Our target was 7,8-dihydroneopterin aldolase, a folate biosynthesis enzyme from Pseudomonadota. The site was a largely helical surface with adjoining loops, where acidic and polar side chains lay among hydrophobic ones.

The target sequence, possibly a single domain: MKGVVTIKGLEPETVIGCYDWEREIKQRLVIDLAMTTDFSAAAKSDDLPDALDYAAISEHVIAFVEGTNFQLLEALSAAIATEIFQNWPVFQLRIDIDKPGAVKTASSVGVSLTVDRADVL

The starting binder, an antibody Fv: VH: QVQLVQSGAEVKKPGSSVKVSCKASGYSFDIQFISWVRQAPGQGLEWMGRIIAFFDVTNYAQKFQGRVTITADKSTSTAYMELSSLRSEDTAVYYCARLSNDINMPDVMAYWGQGTTVTVSS VL: QSVLTQPPSASGTPGQRVTISCSGSSSNIGRNGVNWYQQLPGTAPKLLIYDNNKRPRGVPDRFSGSKSGTSASLAISGLQSEDEADYYCAAMESPLGYAVFGGGIKLTVL

The predicted pose of the binder on its target:
Amino acid sequence: MKGVVTIKGLEPETVIGCYDWEREIKQRLVIDLAMTTDFSAAAKSDDLPDALDYAAISEHVIAFVEGTNFQLLEALSAAIATEIFQNWPVFQLRIDIDKPGAVKTASSVGVSLTVDRADVL
Amino acid sequence: QVQLVQSGAEVKKPGSSVKVSCKASGYSFDIQFISWVRQAPGQGLEWMGRIIAFFDVTNYAQKFQGRVTITADKSTSTAYMELSSLRSEDTAVYYCARLSNDINMPDVMAYWGQGTTVTVSS
Amino acid sequence: QSVLTQPPSASGTPGQRVTISCSGSSSNIGRNGVNWYQQLPGTAPKLLIYDNNKRPRGVPDRFSGSKSGTSASLAISGLQSEDEADYYCAAMESPLGYAVFGGGIKLTVL
Repeated sequence: MKGVVTIKGLEPETVIGCYDWEREIKQRLVIDLAMTTDFSAAAKSDDLPDALDYAAISEHVIAFVEGTNFQLLEALSAAIATEIFQNWPVFQLRIDIDKPGAVKTASSVGVSLTVDRADVL
Repeated sequence: QVQLVQSGAEVKKPGSSVKVSCKASGYSFDIQFISWVRQAPGQGLEWMGRIIAFFDVTNYAQKFQGRVTITADKSTSTAYMELSSLRSEDTAVYYCARLSNDINMPDVMAYWGQGTTVTVSS
Repeated sequence: QSVLTQPPSASGTPGQRVTISCSGSSSNIGRNGVNWYQQLPGTAPKLLIYDNNKRPRGVPDRFSGSKSGTSASLAISGLQSEDEADYYCAAMESPLGYAVFGGGIKLTVL
């Protein structure tokens, strides 16, 4: 029984972007995750240890992103996917990263990545 | 069969640096997720850091931050760990380990090198 | 000083059941799966148990693991002389995801 665990609105601050001024500051990002995992054990037992630990994943992703300094959101999204696949039993991942205020005439710009574990690991 | 073969033993003076290599061999194997762990004489295992080779992303234990550099050369399937400003307490066996790709084995050091003895003495 | 706490030694006689303990915290064992590594004298560590209680291929079923709260146990039934080794528990430390180890238990088979 496969299902999707979602985390919405993670807000790390990190160095991101190609411009010289971007290399000198931290910018707030907004990250959403949708993680395809096996629900069978948690659905049967109703026990917390059998569920995907979205609190731990949330804390890890924030700490990881805040320790990186990628230029491109595409590269950052691929690195986040790799970290999640290596540390948790996730089959497929959708990542949305928004960079609010990066373009003056837009409320945000961003990337969306959908990737299977087999394509990364 | 996955094998991690490390460079040979080294004797170093305090204040110098050491660079230990870890070469992967075997079909369908790479160095994408390599961790480094050390073991001082009579002591336990101590995690030093990890590299995601494709992205050149490293994570170092706070104790080693500023002294350790982990790198990888994908063309030779070799990872490296360099420790600088050596002291006598850095005398240890240094291991590389590869994390499992198995979805059921997250954060598992499934494959270990044979270890490299580094002796720091004056 | 290890992050996870293990007694320094244990012993048993052939055929006995021995239980080896490991104690951690809510940020490691309490949240993440526990792995066990066996280290024979003069060799590299070898994976023995992963995700609390699962055995990789080739590990005898007389090795078993369990976890309760922030504590983990490795049990060895039908103890054999070749089981004389050091045993380490390990887990991921949240949120940064680095590995933490126990101090190791030296198991002596009498």

Every structure and binding effect here was predicted by a model, and none is an experimental result. H: and L: mark the antibody's heavy and light chains, and unprefixed residues belong to the target. Numbering runs sequentially along each chain.

## Candidate 1: H:Leu99→Gly

We began in CDR-H3 with H:Leu99→Gly, which was predicted to bind far more weakly than the start. Leucine had rested against Gln86, whereas the glycine variant could not be placed reliably. Removing the side chain probably cost packing and loosened the loop.

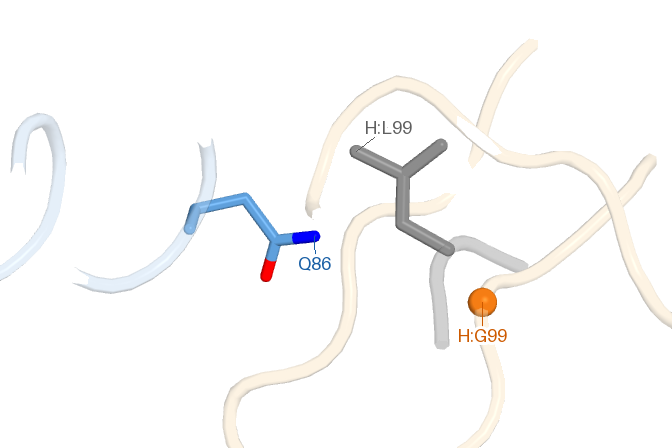
H:Leu99→Gly is overlaid on the earlier pose beside Gln86, with the old residue gray, the new one orange and the target's residues blue. These views use one predicted model apiece and draw its polar contacts as dashes; the text goes by what most predictions agree on, which may be fewer bonds.

## Candidate 2: L:Pro95→Gln

L:Pro95→Gln, in CDR-L3, was expected to hurt badly. Proline had lain against Glu59 and Ala63 while its backbone hydrogen-bonded to His60. No convincing binding pose emerged with glutamine, suggesting that the rigid ring had shaped the loop to fit this helix.

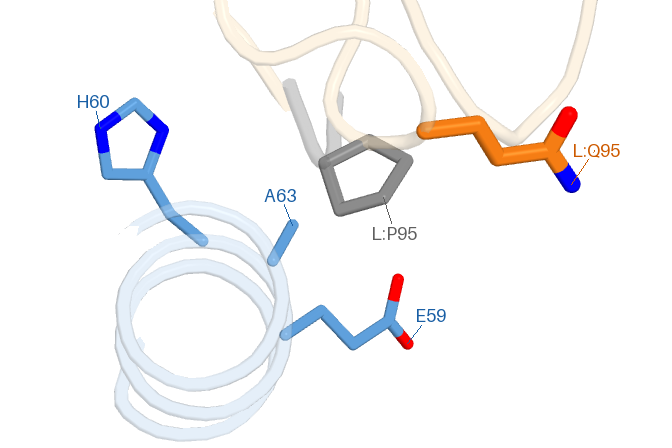
L:Pro95→Gln is shown with Glu59, His60 and Ala63.

## Candidate 3: H:Phe33→Ser

The CDR-H1 mutation H:Phe33→Ser outperformed the start in silico, giving the best design so far. Phenylalanine had contacted Thr82, Gln86 and Leu121, while serine only grazed Gln86. H:Ile52 also lost its packing against Glu83, and H:Ser100 its backbone hydrogen bond to Gln86. However, H:Ile31 gained a backbone hydrogen bond to Gln86 and contact with Val120. A smaller side chain may have let the loop settle closer.

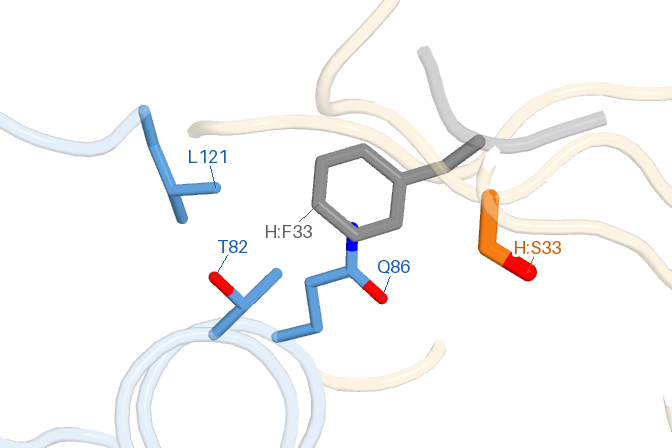
H:Phe33→Ser appears with Thr82, Gln86 and Leu121.

## Candidate 4: H:Asn101→Ala

With H:Asn101→Ala in CDR-H3, predicted binding stayed about level, and the mutation was not kept. Asparagine had leaned on Leu121, whereas alanine made a backbone hydrogen bond to Arg117. One interaction plausibly offset the other.

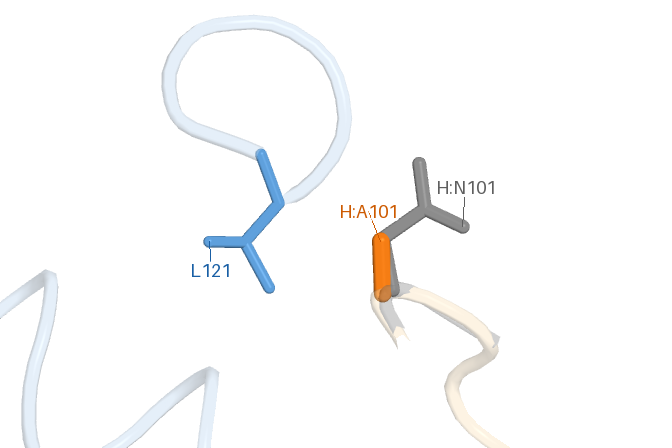
H:Asn101→Ala is drawn beside Leu121.

## Candidate 5: L:Asn32→Tyr

L:Asn32→Tyr, in CDR-L1, was predicted to bind far more tightly and was carried forward. Asparagine had made no consistent contact, but tyrosine reached Ala56. In CDR-L3, L:Leu96 now met Phe64, and L:Tyr98 touched His60 and hydrogen-bonded to Glu83, although L:Met92 left Trp88 and L:Pro95 left Glu59. The ring probably filled a gap and helped seat the light chain.

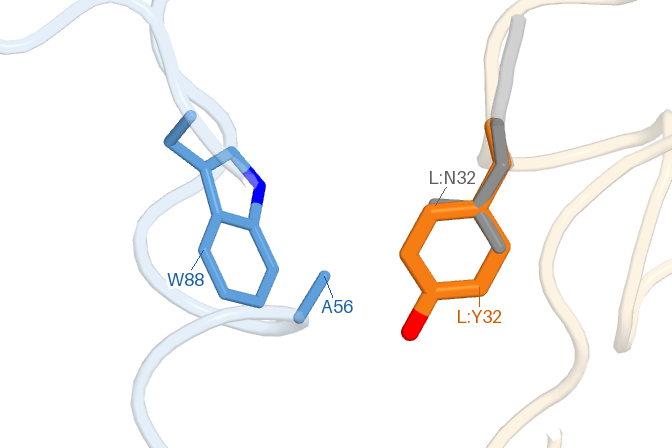
L:Asn32→Tyr is shown with Ala56 and Trp88.

## Candidate 6: L:Arg31→Asp

Next door, L:Arg31→Asp greatly underperformed the new best design in silico. Arginine had contacted Ala56 and formed a salt bridge with Glu59. The aspartate variant had no dependable pose, consistent with losing a long, positive side chain beside an acidic patch.

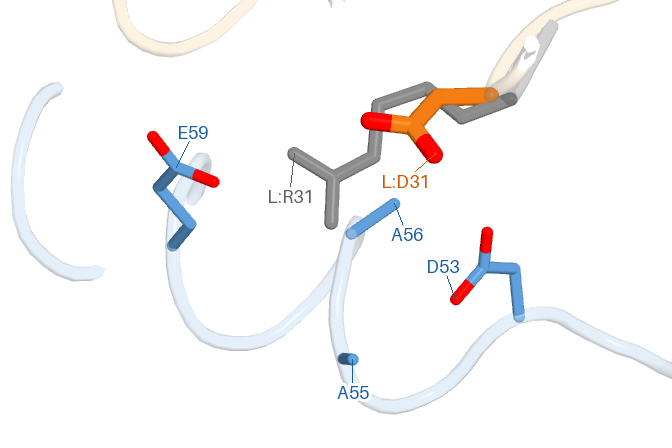
L:Arg31→Asp is overlaid on the earlier pose near Asp53, Ala55, Ala56 and Glu59.

## Candidate 7: H:Asp102→Tyr

Back in CDR-H3, H:Asp102→Tyr was expected to hurt severely. Aspartate had only brushed Arg117, yet tyrosine left the complex without a reliable arrangement. So faint a contact did not explain the loss.

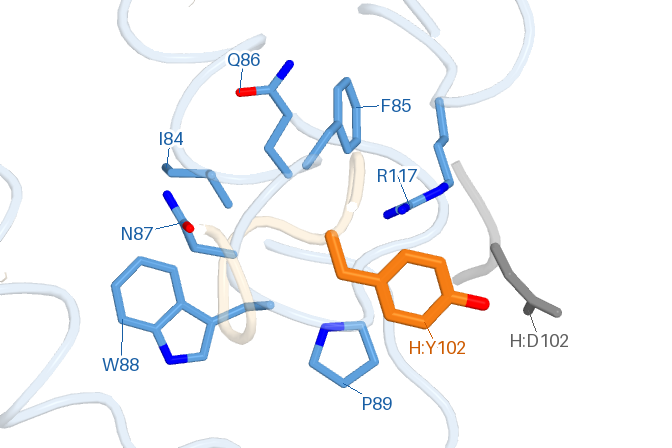
H:Asp102→Tyr is overlaid on the earlier pose, with Ile84 through Pro89 and Arg117.

## Candidate 8: L:Arg31→Gln

For L:Arg31→Gln in CDR-L1, much weaker binding was predicted. Arginine's contacts with Ala56 and Glu59 gave way to an uncertain pose. Since a neutral replacement also fared poorly, the positive charge itself probably mattered.

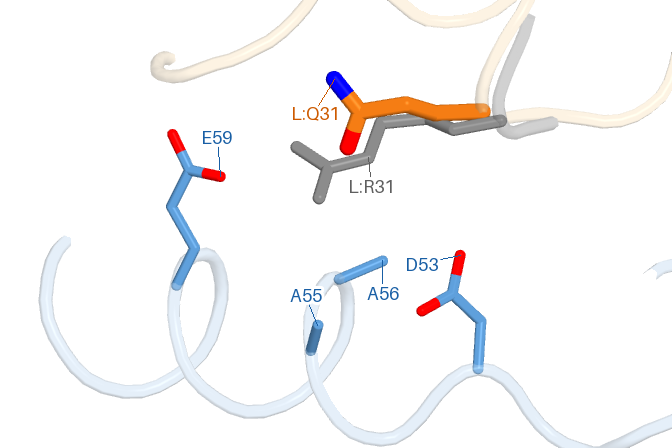
L:Arg31→Gln is laid onto the earlier pose beside Asp53, Ala55, Ala56 and Glu59.

## Candidate 9: H:Ile103→Trp

In silico, the CDR-H3 mutation H:Ile103→Trp underperformed by a wide margin. Isoleucine had nestled against Pro89, Val90, Phe91 and Arg117, and tryptophan kept all but Val90. Elsewhere, L:Leu96 lost Phe64, while H:Pro106 reached Pro89, H:Asp102 gained a backbone hydrogen bond to Arg117, and L:Arg31 paired with Asp53. The bulky ring may have strained the fit, though the contacts did not account for so large a drop.

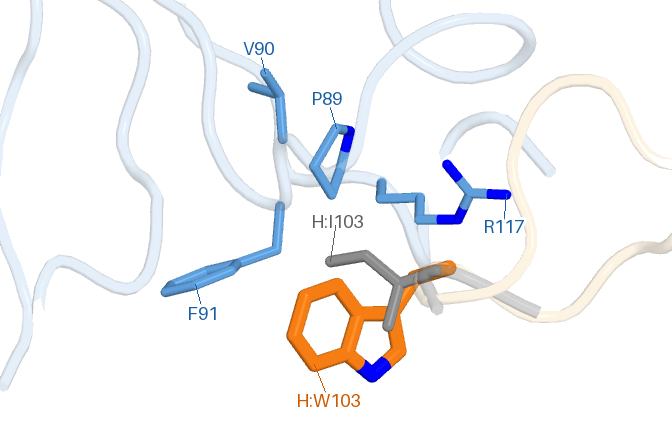
H:Ile103→Trp appears with Pro89, Val90, Phe91 and Arg117.

## Candidate 10: H:Ile52→Tyr

In CDR-H2, H:Ile52→Tyr was predicted to bind far more weakly. Isoleucine had sat just within reach of Thr82, Glu83 and Gln86, and tyrosine yielded no trustworthy pose. There may have been too little room for its ring.

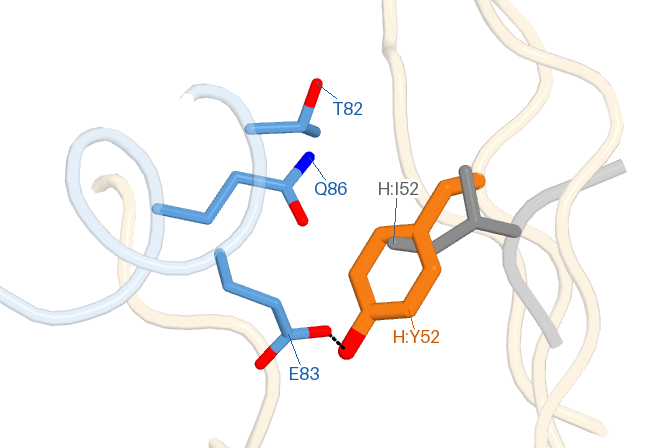
H:Ile52→Tyr is shown near Thr82, Glu83 and Gln86.

## Candidate 11: H:Ile52→Val

At the same position, H:Ile52→Val was expected to hurt, though less than tyrosine. Valine still skimmed Glu83 and Gln86 but no longer reached Thr82. Being one carbon smaller, it perhaps filled the space less well than isoleucine.

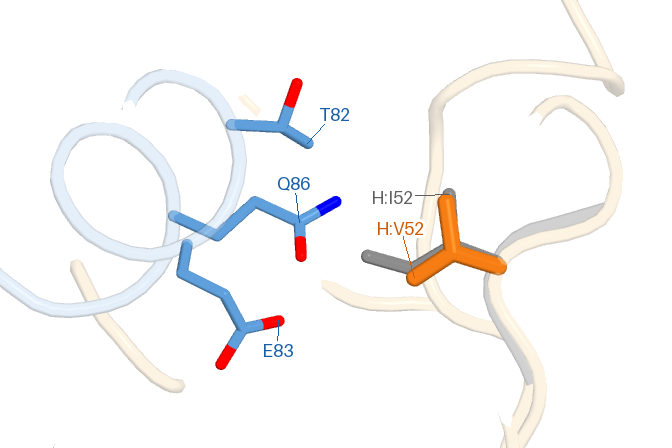
H:Ile52→Val is drawn with Thr82, Glu83 and Gln86.

## Candidate 12: H:Asp102→Glu

H:Asp102→Glu, in CDR-H3, fell far short of the best design so far in silico. Aspartate's light touch on Arg117 gave way to no settled pose, despite the unchanged charge. Together with the tyrosine result, this suggested that aspartate's particular geometry supported the loop.

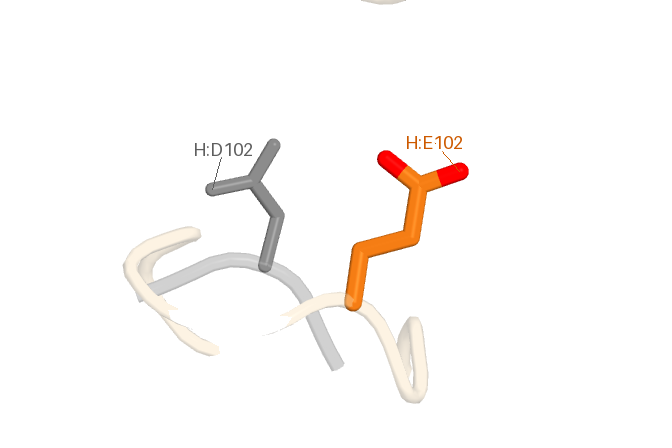
H:Asp102→Glu is shown with no target residue close enough to draw.

## Candidate 13: H:Leu99→Gln

H:Leu99→Gln, also in CDR-H3, was expected to make little difference, so leucine stayed. Glutamine replaced packing against Gln86 with hydrogen bonds to that residue's backbone and to Asn87, while H:Ile103 lost Val90. Apparently either packing or polar bonds could serve here, and glycine had lacked the side chain for either.

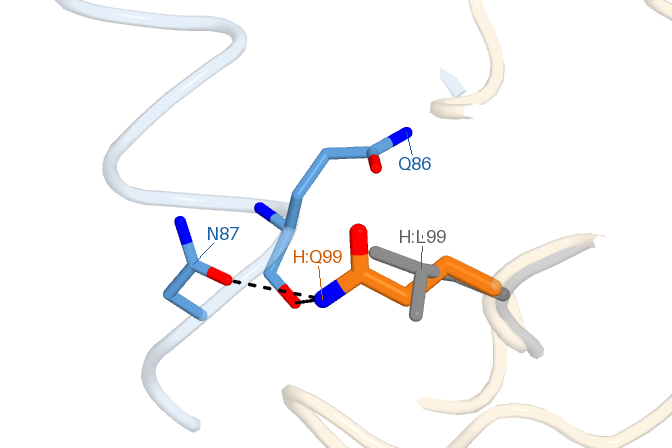
H:Leu99→Gln appears beside Gln86 and Asn87.

## Candidate 14: H:Asp107→Asn

Farther along that loop, H:Asp107→Asn was predicted to bind more tightly and was retained. Asparagine preserved the backbone-to-backbone hydrogen bond with Gln86 and added packing against Asn87. L:Arg31 gained a salt bridge to Asp53 and L:Pro95 regained Glu59, although H:Ile103 lost Val90. Shedding a negative charge may have eased close contact with the target.

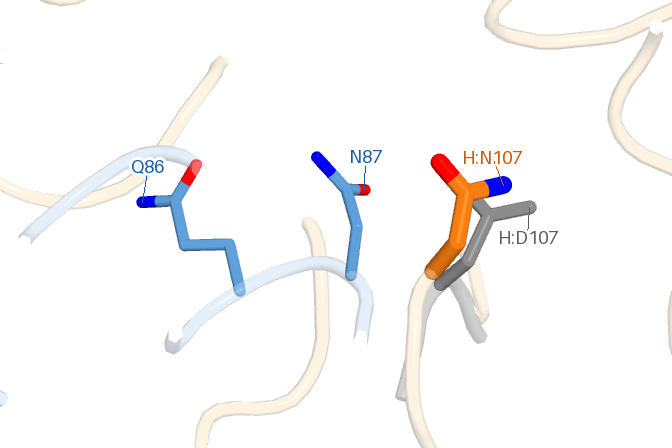
H:Asp107→Asn is shown with Gln86 and Asn87.

## Candidate 15: H:Ser33→Arg

In CDR-H1, H:Ser33→Arg underperformed that design in silico. Where serine had grazed Gln86, arginine lay against Leu121. H:Ile52 gained packing with Thr82 and Gln86, and H:Phe54 with Val120. But H:Phe55 lost Phe70, and H:Ile31 lost both Thr82 and its hydrogen bond to Gln86. As with phenylalanine, bulk here seemed to displace the loop.

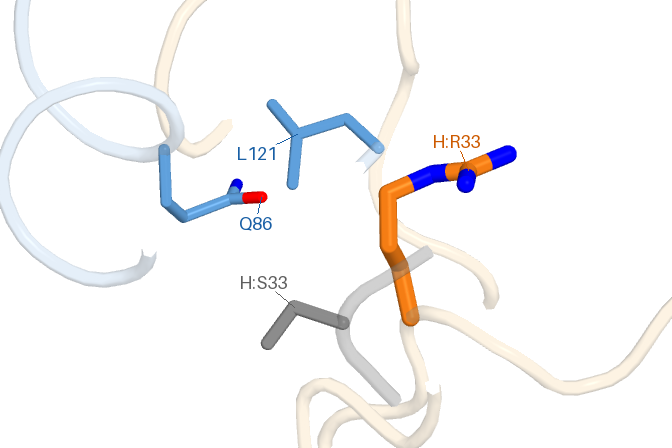
H:Ser33→Arg appears with Gln86 and Leu121, the old binder laid onto the new pose.

## Candidate 16: H:Ile52→Arg

H:Ile52→Arg, in CDR-H2, was expected to hurt greatly. Arginine replaced isoleucine's glancing contacts with a salt bridge to Glu83 and packing against Gln86. Meanwhile, H:Ile31 lost its hold on Thr82 and Gln86, and L:Leu96 lost His60. Accommodating the long side chain probably cost more than the salt bridge returned.

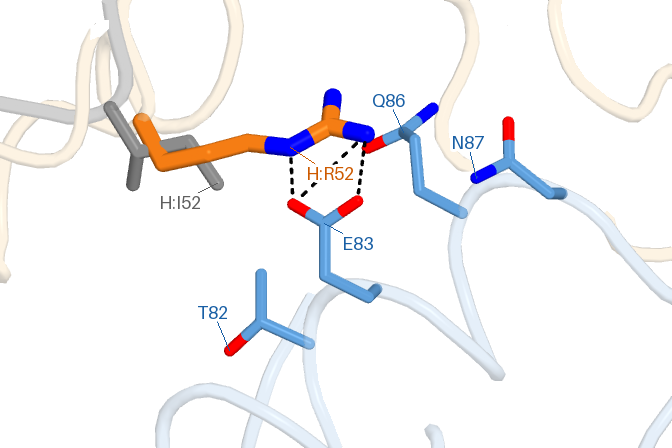
H:Ile52→Arg is drawn with Thr82, Glu83, Gln86 and Asn87.

## What the predictions favored

The best design overall was candidate 14, which combined H:Phe33→Ser, L:Asn32→Tyr and H:Asp107→Asn. It had a confidently modelled interface and was predicted to bind far more tightly than the start.

Its sequence: VH: QVQLVQSGAEVKKPGSSVKVSCKASGYSFDIQSISWVRQAPGQGLEWMGRIIAFFDVTNYAQKFQGRVTITADKSTSTAYMELSSLRSEDTAVYYCARLSNDINMPNVMAYWGQGTTVTVSS VL: QSVLTQPPSASGTPGQRVTISCSGSSSNIGRYGVNWYQQLPGTAPKLLIYDNNKRPRGVPDRFSGSKSGTSASLAISGLQSEDEADYYCAAMESPLGYAVFGGGIKLTVL

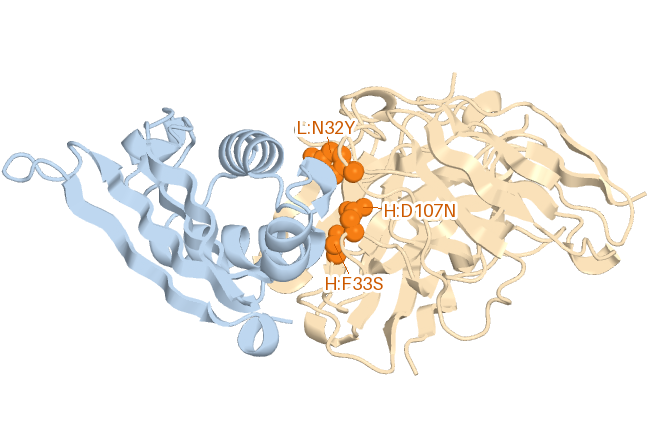
The final complex shows the target in pale blue and the binder in pale orange, with side chains that differ from the start as orange spheres.

So what did this target want? On the light chain, the predictions favored positive L:Arg31 beside Asp53 and Glu59, aromatic L:Tyr32 against Ala56, and rigid L:Pro95 near His60. On the heavy chain, they favored small H:Ser33, which seemed to let H:Ile31 reach Gln86, neutral H:Asn107 beside Asn87, and aliphatic H:Ile103 against Pro89 and Phe91. The H:Arg50 salt bridge to Glu83 and the hydrophobic contacts of H:Phe55 and H:Val57 around Phe70 also carried the modelled interface, although no candidate tested them.

H:Leu99 tolerated glutamine but not glycine, and H:Asn101 tolerated alanine. The predictions argued against removing the charge of L:Arg31, adding bulk at H:Ser33 or H:Ile103, or replacing H:Ile52 or H:Asp102. Those last two hardly touched the target, yet even conservative mutations there were expected to hurt.